Researcher: The target is an archaeal DUF1284 domain-containing protein: MKAKLRGHHLICLNFFRGEGYSEEFIKNIYSVVAKEEVEIVEGPDEVCARCPYLKDNKCSSGEYTDEKILFQDKEALRLLCFKPGRVVDWELISARLPQLLEKWKVQFCMDCGYRKVCFGQM
The starting design is an 89-residue minibinder: QRQRQRRRMEELMAEIYEIMGIPPETARELAREILRGVRDVGFADRIEEYVERIRAYLERQPDSFLSNFQANRLLRKLLRELRRYQRQQ

In silico complex, binder last:
């Protein structure tokens, strides 16, 4: 079984704690991360399918436009050296994260509206 | 005895999800789902080892990138071991 994930989910789900989300969303995330392999896709993925901000096949949360999120996806894939359509396992993703994480944090996480949800409060 | 050990496995797996911040009822549902099809209850001690390792990371630095990364990586390692164990049954 493979999970279908967009670029920034390949990085961000490694820090997911589940706090602050609906039961349905949490169950979906942990179902997704339980799969051993990931197929890299463009645009809304299995995580987005349960996201409250998905409308008309576009992500819109107050701070994040669909265009901004698509840019995050492209940067995630560039830093990970992956292309859409590739199948990878989570261990390969985990192995590549340490060398890109500081750049990712500076570029996207410091100003991320979801920082508290990903890393808890404080 | 086998039923007791099965219940223990489910409780330990749910504990991992609870440590990750998931509400208890949801954690129990996730544990039942991930353990579906696991017949041999000999894996319970292994799950308990993972509980202690994950708890140690999250209690040491509960709100850091490093702690969350390590906890999630350990969870995925456990899930990989469970899948291998299931295939051997």
């Amino acid at each position: 079984m493979k999970a279908k994930l967009r670029g920034h989910h390949l990085i961000c789900l490694n820090f997911f704690r589940g706090e602050g989300y609906s039961e349905e969303f949490i169950k979906n995330i942990y179902s997704v991360v339980a799969k051993e392999e990931v197929e890299i896709v463009e645009g809304p993925d299995e995580v987005c399918a349960r996201c409250p901000y998905l409308k008309d096949n576009k992500c819109s949360s107050g701070e994040y436009t669909d265009e901004k999120i698509l840019f995050q996806d492209k940067e995630a894939l560039r830093l990970l050296c992956f292309k859409p359509g590739r199948v990878v396992d989570w261990e390969l993703i985990s192995a590549r994260l340490p060398q890109l994480l500081e750049k990712w944090k500076v570029q996207f996480c410091m100003d991320c509206g979801y920082r508290k949800v990903c890393f808890g409060q404080m | 005895q086998r039923q007791r050990q099965r219940r223990r496995m489910e409780e330990l797996m749910a504990e991992i999800y609870e440590i990750m911040g998931i509400p208890p009822e949801t954690a129990r549902e996730l544990a039942r789902e991930i353990l579906r099809g696991v017949r041999d209850v000999g894996f319970a001690d292994r799950i308990e080892e993972y509980v202690e390792r994950i708890r140690a990371y999250l209690e040491r630095q509960p709100d850091s990138f490093l702690s969350n990364f390590q906890a999630n990586r350990l969870l995925r390692k456990l899930l990989r071991e469970l899948r291998r164990y299931q295939r051997q049954q």
How does it sit?

Modeller: The binder's fourth helix makes most of the contacts. Its Phe65 and Phe69 pack against target Phe15, while Asn68, Asn72 and Arg76 hydrogen-bond around target residues 14 to 17. Arginines further along pair with target Glu91 and Glu36. The first two helices and their connecting loop cover target Ile26, Lys27 and Tyr30. Every structure and effect on binding here comes from a prediction model, with nothing measured. Each mutant is compared with the template, the best design so far.

Researcher: What do M20L, D40N, R76L and R80K do together?

Modeller: The modelled interaction gets much weaker, with no reliable pose. In the template, Arg76 hydrogen-bonds to target Asn14 and Ser94, which leucine cannot do. Met20's backbone bonds to target Arg17, Arg80 pairs with target Glu91, and Asp40 has no steady partner. No one substitution can be blamed.

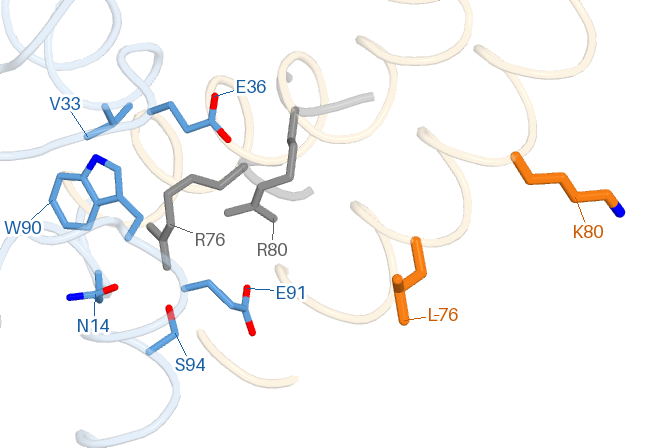
R76L and R80K on the template's pose near target Asn14, Trp90, Glu91 and Ser94, with old side chains gray, new ones orange and target residues blue. Only one of the repeated predictions is pictured each time, with dashes for its possible hydrogen bonds; some don't hold up in repeat predictions, and the text doesn't count them.

Researcher: And M20E, T26R, P62A and R76L?

Modeller: These are expected to hurt badly, leaving the binder's placement uncertain. Besides removing Arg76, they replace Thr26, which hydrogen-bonds to target Glu23, with a positive residue near target Lys27. Met20 and Pro62 both bond to target Arg17 through their backbones, so any effect there may be indirect.

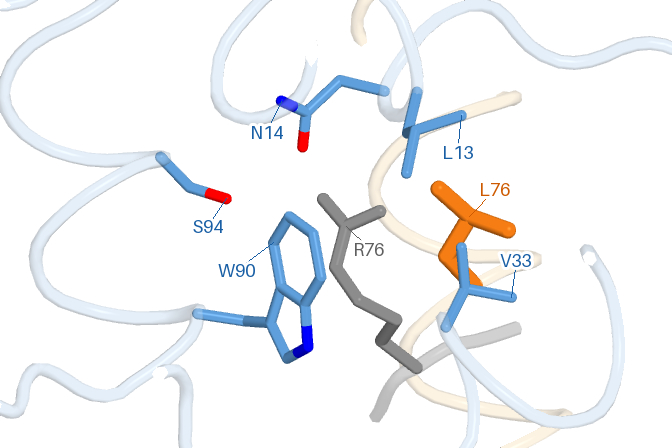
R76L beside target Asn14, Trp90 and Ser94.

Researcher: What about P62A with L75K?

Modeller: The modelled interaction is far weaker, and no trustworthy pose emerges. Leu75 lies against target Tyr30, where lysine may bring charge into a nonpolar contact. Losing proline could also loosen the loop before the fourth helix.

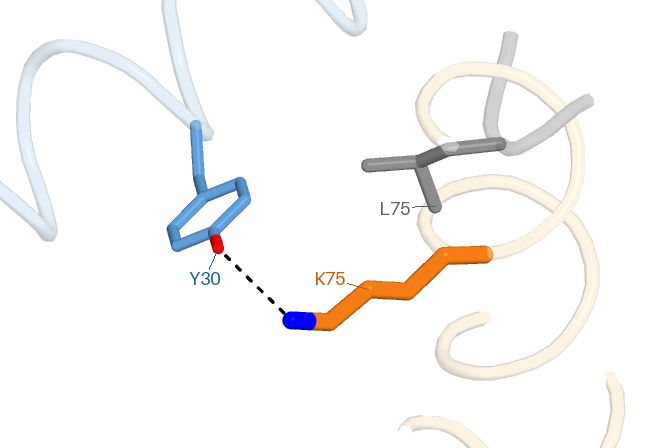
L75K beside target Tyr30.

Researcher: M20W and R76M?

Modeller: The pair is expected to hurt greatly, and the pose is unresolved. Methionine might mimic Arg76's packing on target Trp90, but not its hydrogen bonds. Tryptophan could also crowd position 20, next to target Arg17.

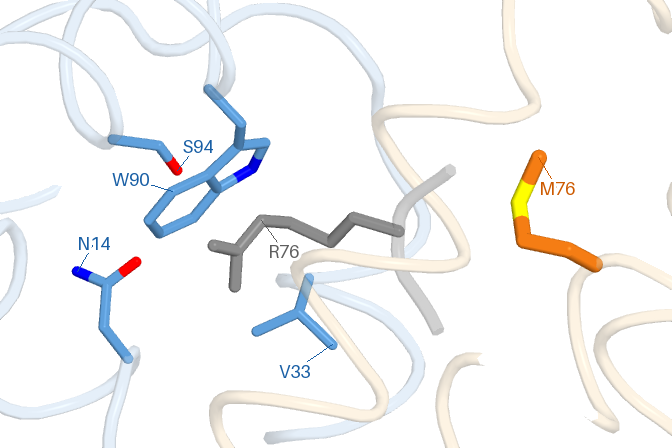
R76M on the template's pose, near target Asn14, Trp90 and Ser94.

Researcher: How do I22K, D63E, R80K and R83Q fare?

Modeller: The modelled interaction weakens sharply. The binder sits differently, and none of the four new residues holds a steady contact. Gone are Ile22's packing on target Ile26 and Tyr30, and the salt bridges from Arg80 and Arg83 to target Glu91 and Glu36. Asp63 only grazes the target in the template, so it seems a less likely cause.

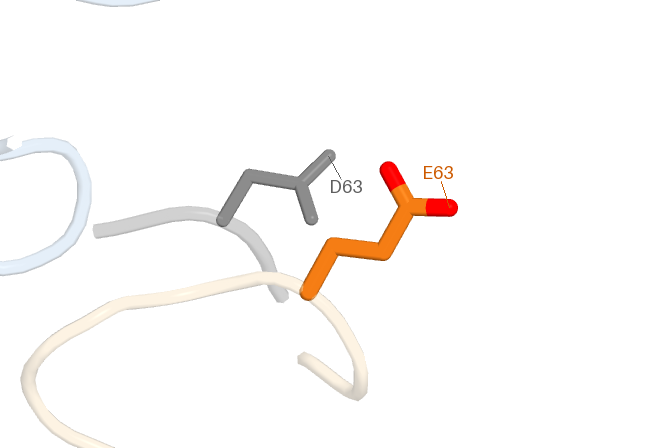
D63E with the template laid onto the mutant's pose, and no target residue near enough to draw.

Researcher: T26R with R76T?

Modeller: A much weaker modelled interaction, without a dependable pose. Threonine can hydrogen-bond, but is probably too short to span target Asn14 and Ser94 as Arg76 does. Arginine at 26 may also disturb the contacts with target Glu23 and Lys27.

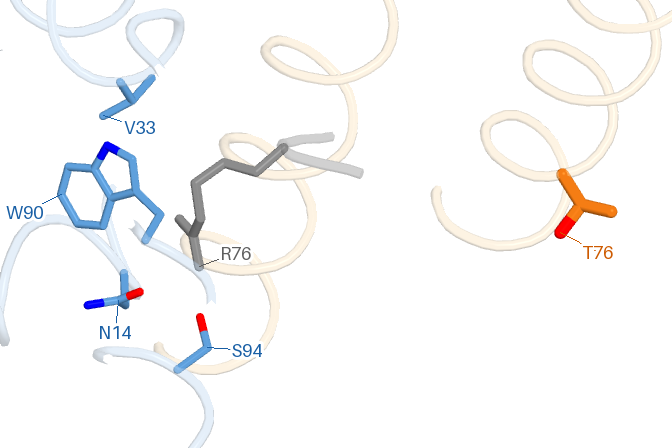
R76T on the template's pose, near target Asn14, Trp90 and Ser94.

Researcher: I34M and R76E?

Modeller: They are expected to hurt severely, and the binder finds no clear position. Ile34 hardly reaches target Ala34. Glutamate at 76 is the likelier culprit, since it swaps a hydrogen-bond donor for an acid in the neighbourhood of target Glu91.

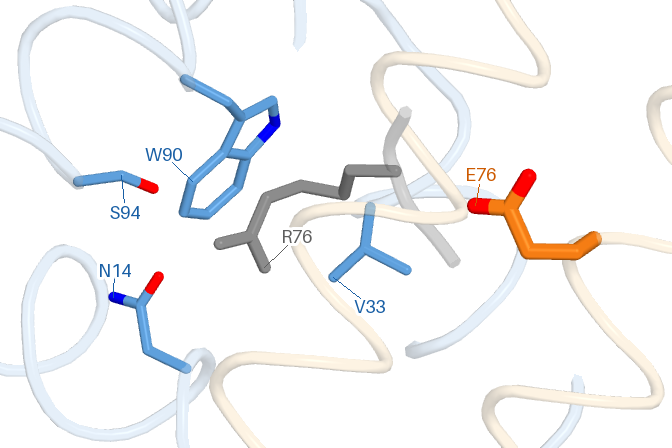
R76E on the template's pose, near target Asn14, Trp90 and Ser94.

Researcher: What happens with N72L and R83H?

Modeller: The modelled interaction gets far weaker, with no credible pose. Asn72 bonds to the target backbone at Asn14 and Phe16, and leucine has similar size but no polar group. Histidine, shorter and mostly neutral, is a poor substitute in Arg83's salt bridge to target Glu36.

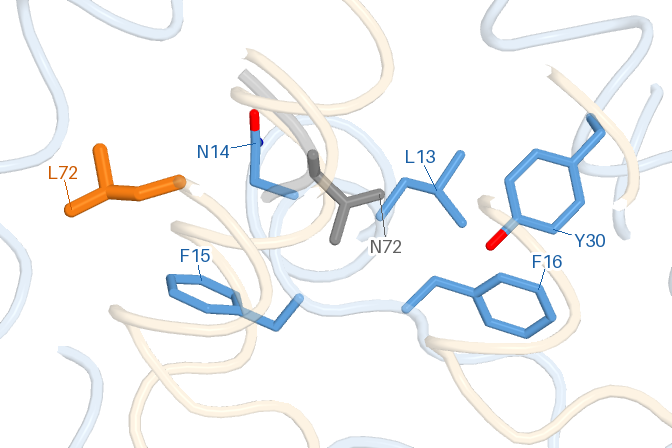
N72L on the template's pose, near target Asn14, Phe15 and Phe16.

Researcher: R6L plus I22V?

Modeller: This is expected to hurt a great deal, and the pose becomes unreliable. Arg6 has no steady target contact, and valine trims just one carbon from Ile22's packing on target Ile26 and Tyr30. The contacts don't explain so large an effect.

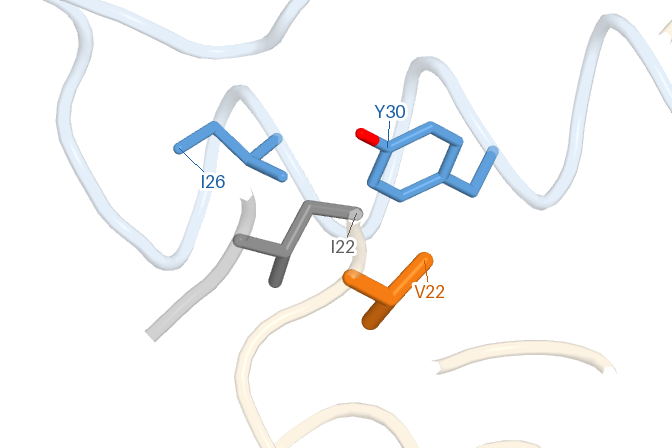
I22V beside target Ile26 and Tyr30.

Researcher: P23F and R80K?

Modeller: The modelled interaction is again much weaker, with no settled pose. Pro23 only brushes target Ile26, but may shape the loop carrying Ile22. Lysine keeps Arg80's charge, though with less reach toward target Glu91. Either could matter.

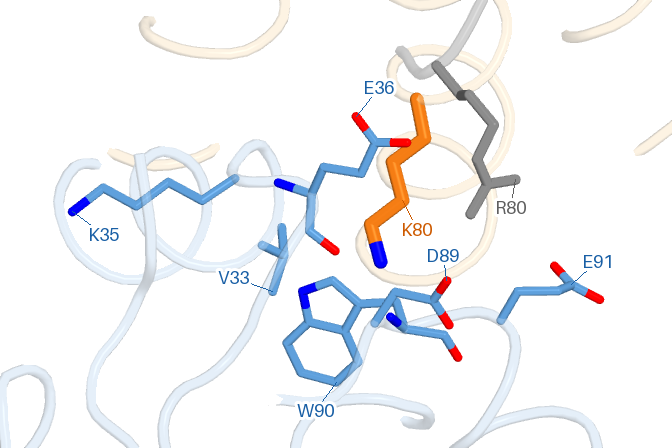
R80K on the template's pose, near target Glu36, Trp90 and Glu91.

Researcher: S64P with Y85Q?

Modeller: The modelled interaction gets stronger, and this mutant becomes the template. Ser64 barely meets target Phe119, whereas proline packs on it and on target Met122. Proline also suits the start of a helix. Position 85 has no steady contact either way, though its contribution can't be excluded. Elsewhere, binder Glu33 gains a salt bridge to target Lys27, Leu30 shifts from target Tyr30 to Ile26, and Thr26 loses its hydrogen bond.

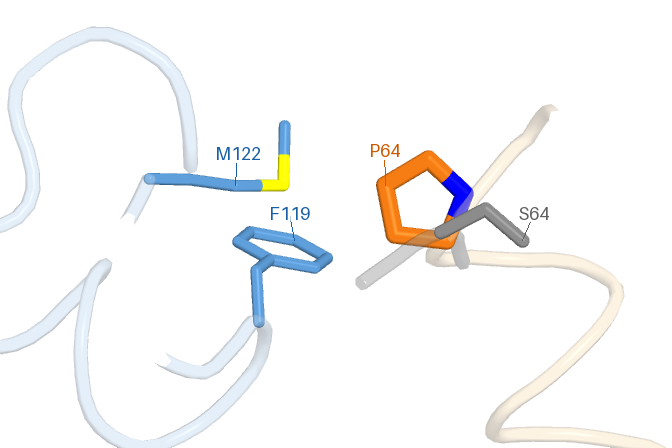
S64P beside target Phe119 and Met122.

Researcher: What of E29Y, F65R, R76K and L79V?

Modeller: They are expected to hurt heavily, and no pose is convincing. Arginine at 65 puts charge among target Phe15, Cys109 and Phe119, close to Lys105. Lysine lacks Arg76's branched hydrogen-bonding tip, and valine shortens Leu79's reach to target Tyr30 and Ala34. Any relief from removing Glu29's charge near target Glu23 is hidden.

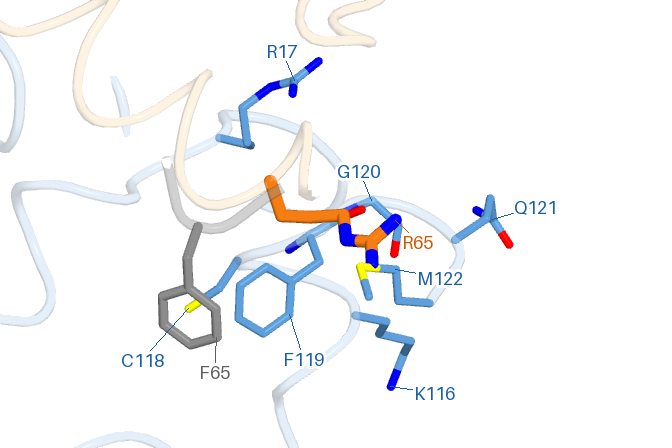
F65R on the template's pose, near target Arg17, Cys118 and Phe119.

Researcher: L30V, F69I, N72Q and R87K?

Modeller: The modelled interaction weakens greatly. The longer Gln72 bonds to the backbone of target Leu13 instead of Asn14 and Phe16. Ile69 loses phenylalanine's contact with target Ser94, Val30 no longer reaches target Ile26, and position 87 stays out of contact. Similar chemistry seems insufficient when length and shape change.

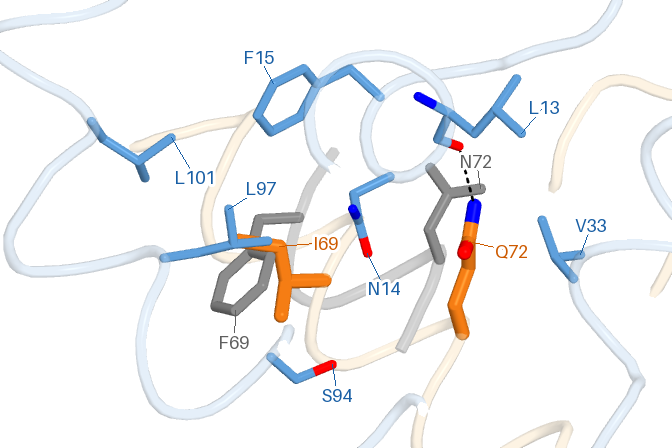
F69I and N72Q among target Leu13, Asn14, Phe15, Ser94 and Leu97.

Researcher: L75F and L79I?

Modeller: These are expected to hurt. Phe75 still packs on target Tyr30, but Ile79 loses that contact and keeps only target Ala34. Binder Glu33's salt bridge also goes, though Thr26 regains its hydrogen bond. The leucines may simply fit around Tyr30 better.

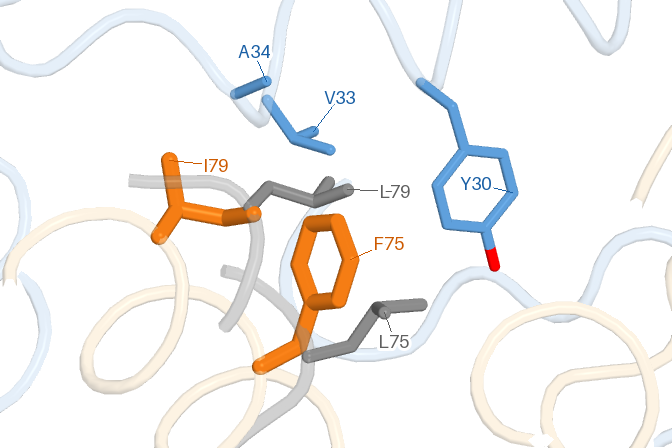
L75F and L79I beside target Tyr30, Val33 and Ala34.

Researcher: E29N, L30K, F65L and F69R?

Modeller: The modelled interaction becomes far weaker, and the pose is uncertain. Arginine replaces Phe69's ring against target Phe15 and Leu97, while lysine at 30 faces target Ile26 and the like-charged Lys27. Those charges are plausible causes, obscuring any effect of the smaller Leu65 or neutral Asn29.

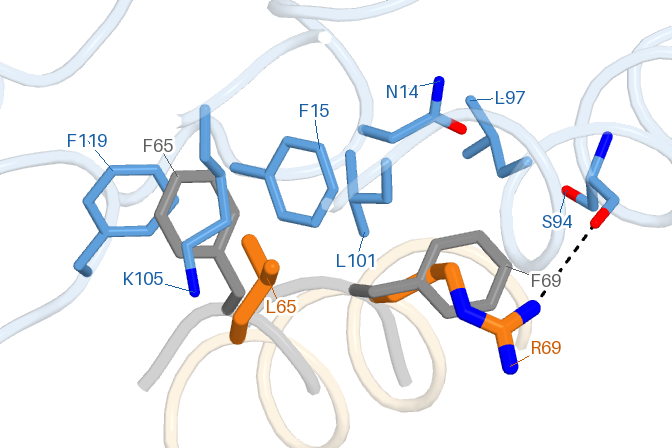
F65L and F69R among target Phe15, Leu97, Lys105 and Phe119.

Researcher: Y17L with P64A?

Modeller: The modelled interaction is essentially unchanged, so the template stays. Leu17 packs on target Tyr30 as the tyrosine does. Ala64 keeps target Phe119 but loses Met122. Unless the effects cancel, neither the aromatic ring nor the proline is essential.

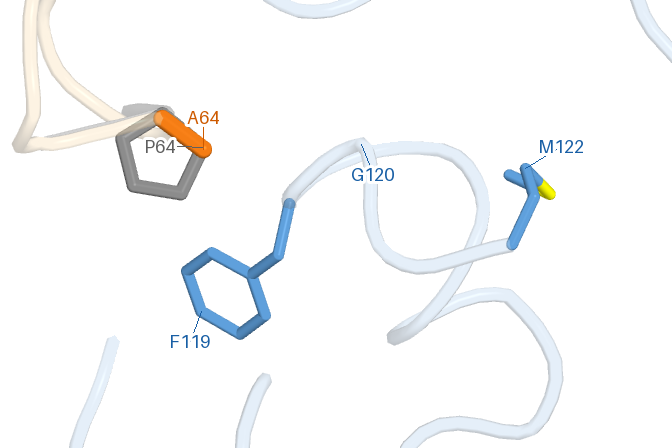
P64A beside target Phe119 and Met122.

Researcher: And Y17L, T26V, L30I and F65M?

Modeller: This set is expected to help, and is carried forward. Leu17 keeps target Tyr30, and Val26 packs on target Glu23, where the template's threonine makes no hydrogen bond anyway. Ile30 adds target Glu23 to its contacts with Ile26 and Lys27. Flexible Met65 keeps target Phe15, Lys105 and Phe119 but loses Cys109. Better nonpolar fit is plausible, though no single substitution can take the credit.

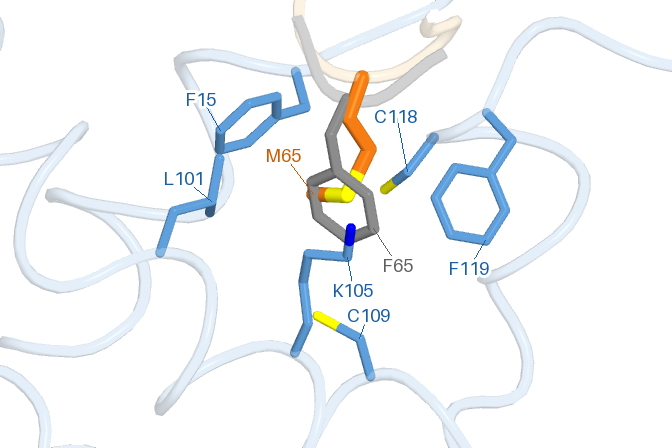
F65M among target Phe15, Lys105, Cys109 and Phe119.

Researcher: Which design is best overall?

Modeller: That one, carrying Y17L, T26V, L30I, S64P, F65M and Y85Q. Its modelled interaction is much stronger than the starting design's, and its interface is confidently predicted: QRQRQRRRMEELMAEILEIMGIPPEVAREIAREILRGVRDVGFADRIEEYVERIRAYLERQPDPMLSNFQANRLLRKLLRELRRQQRQQ

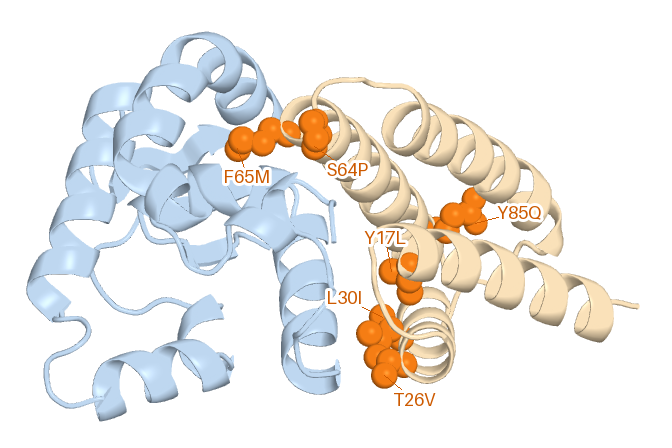
The final complex, with the target pale blue, the binder pale orange and side chains that differ from the start as orange spheres.

Researcher: So what does this target want?

Modeller: The predictions favor keeping the fourth helix's polar core: Asn68 for target Arg17 and Cys118, Asn72 for the backbone of target Asn14 and Phe16, and Arg76 for target Asn14 and Ser94. Arg73 and Arg80 pair with target Glu91, and Arg84 with target Glu36.

Around that core they favor nonpolar side chains: proline or alanine at 64 on target Phe119, and methionine or phenylalanine at 65 with Phe69 on target Phe15. Binder Leu17, Ile22, Leu75 and Leu79 cover target Tyr30, while Val26 and Ile30 pack along the same target helix.

They disfavor adding charge at 22, 26, 30, 65, 69 or 75, and replacing Asn72, Arg76 or Arg80, even with similar residues. Since every mutant combines substitutions, these preferences remain inferences.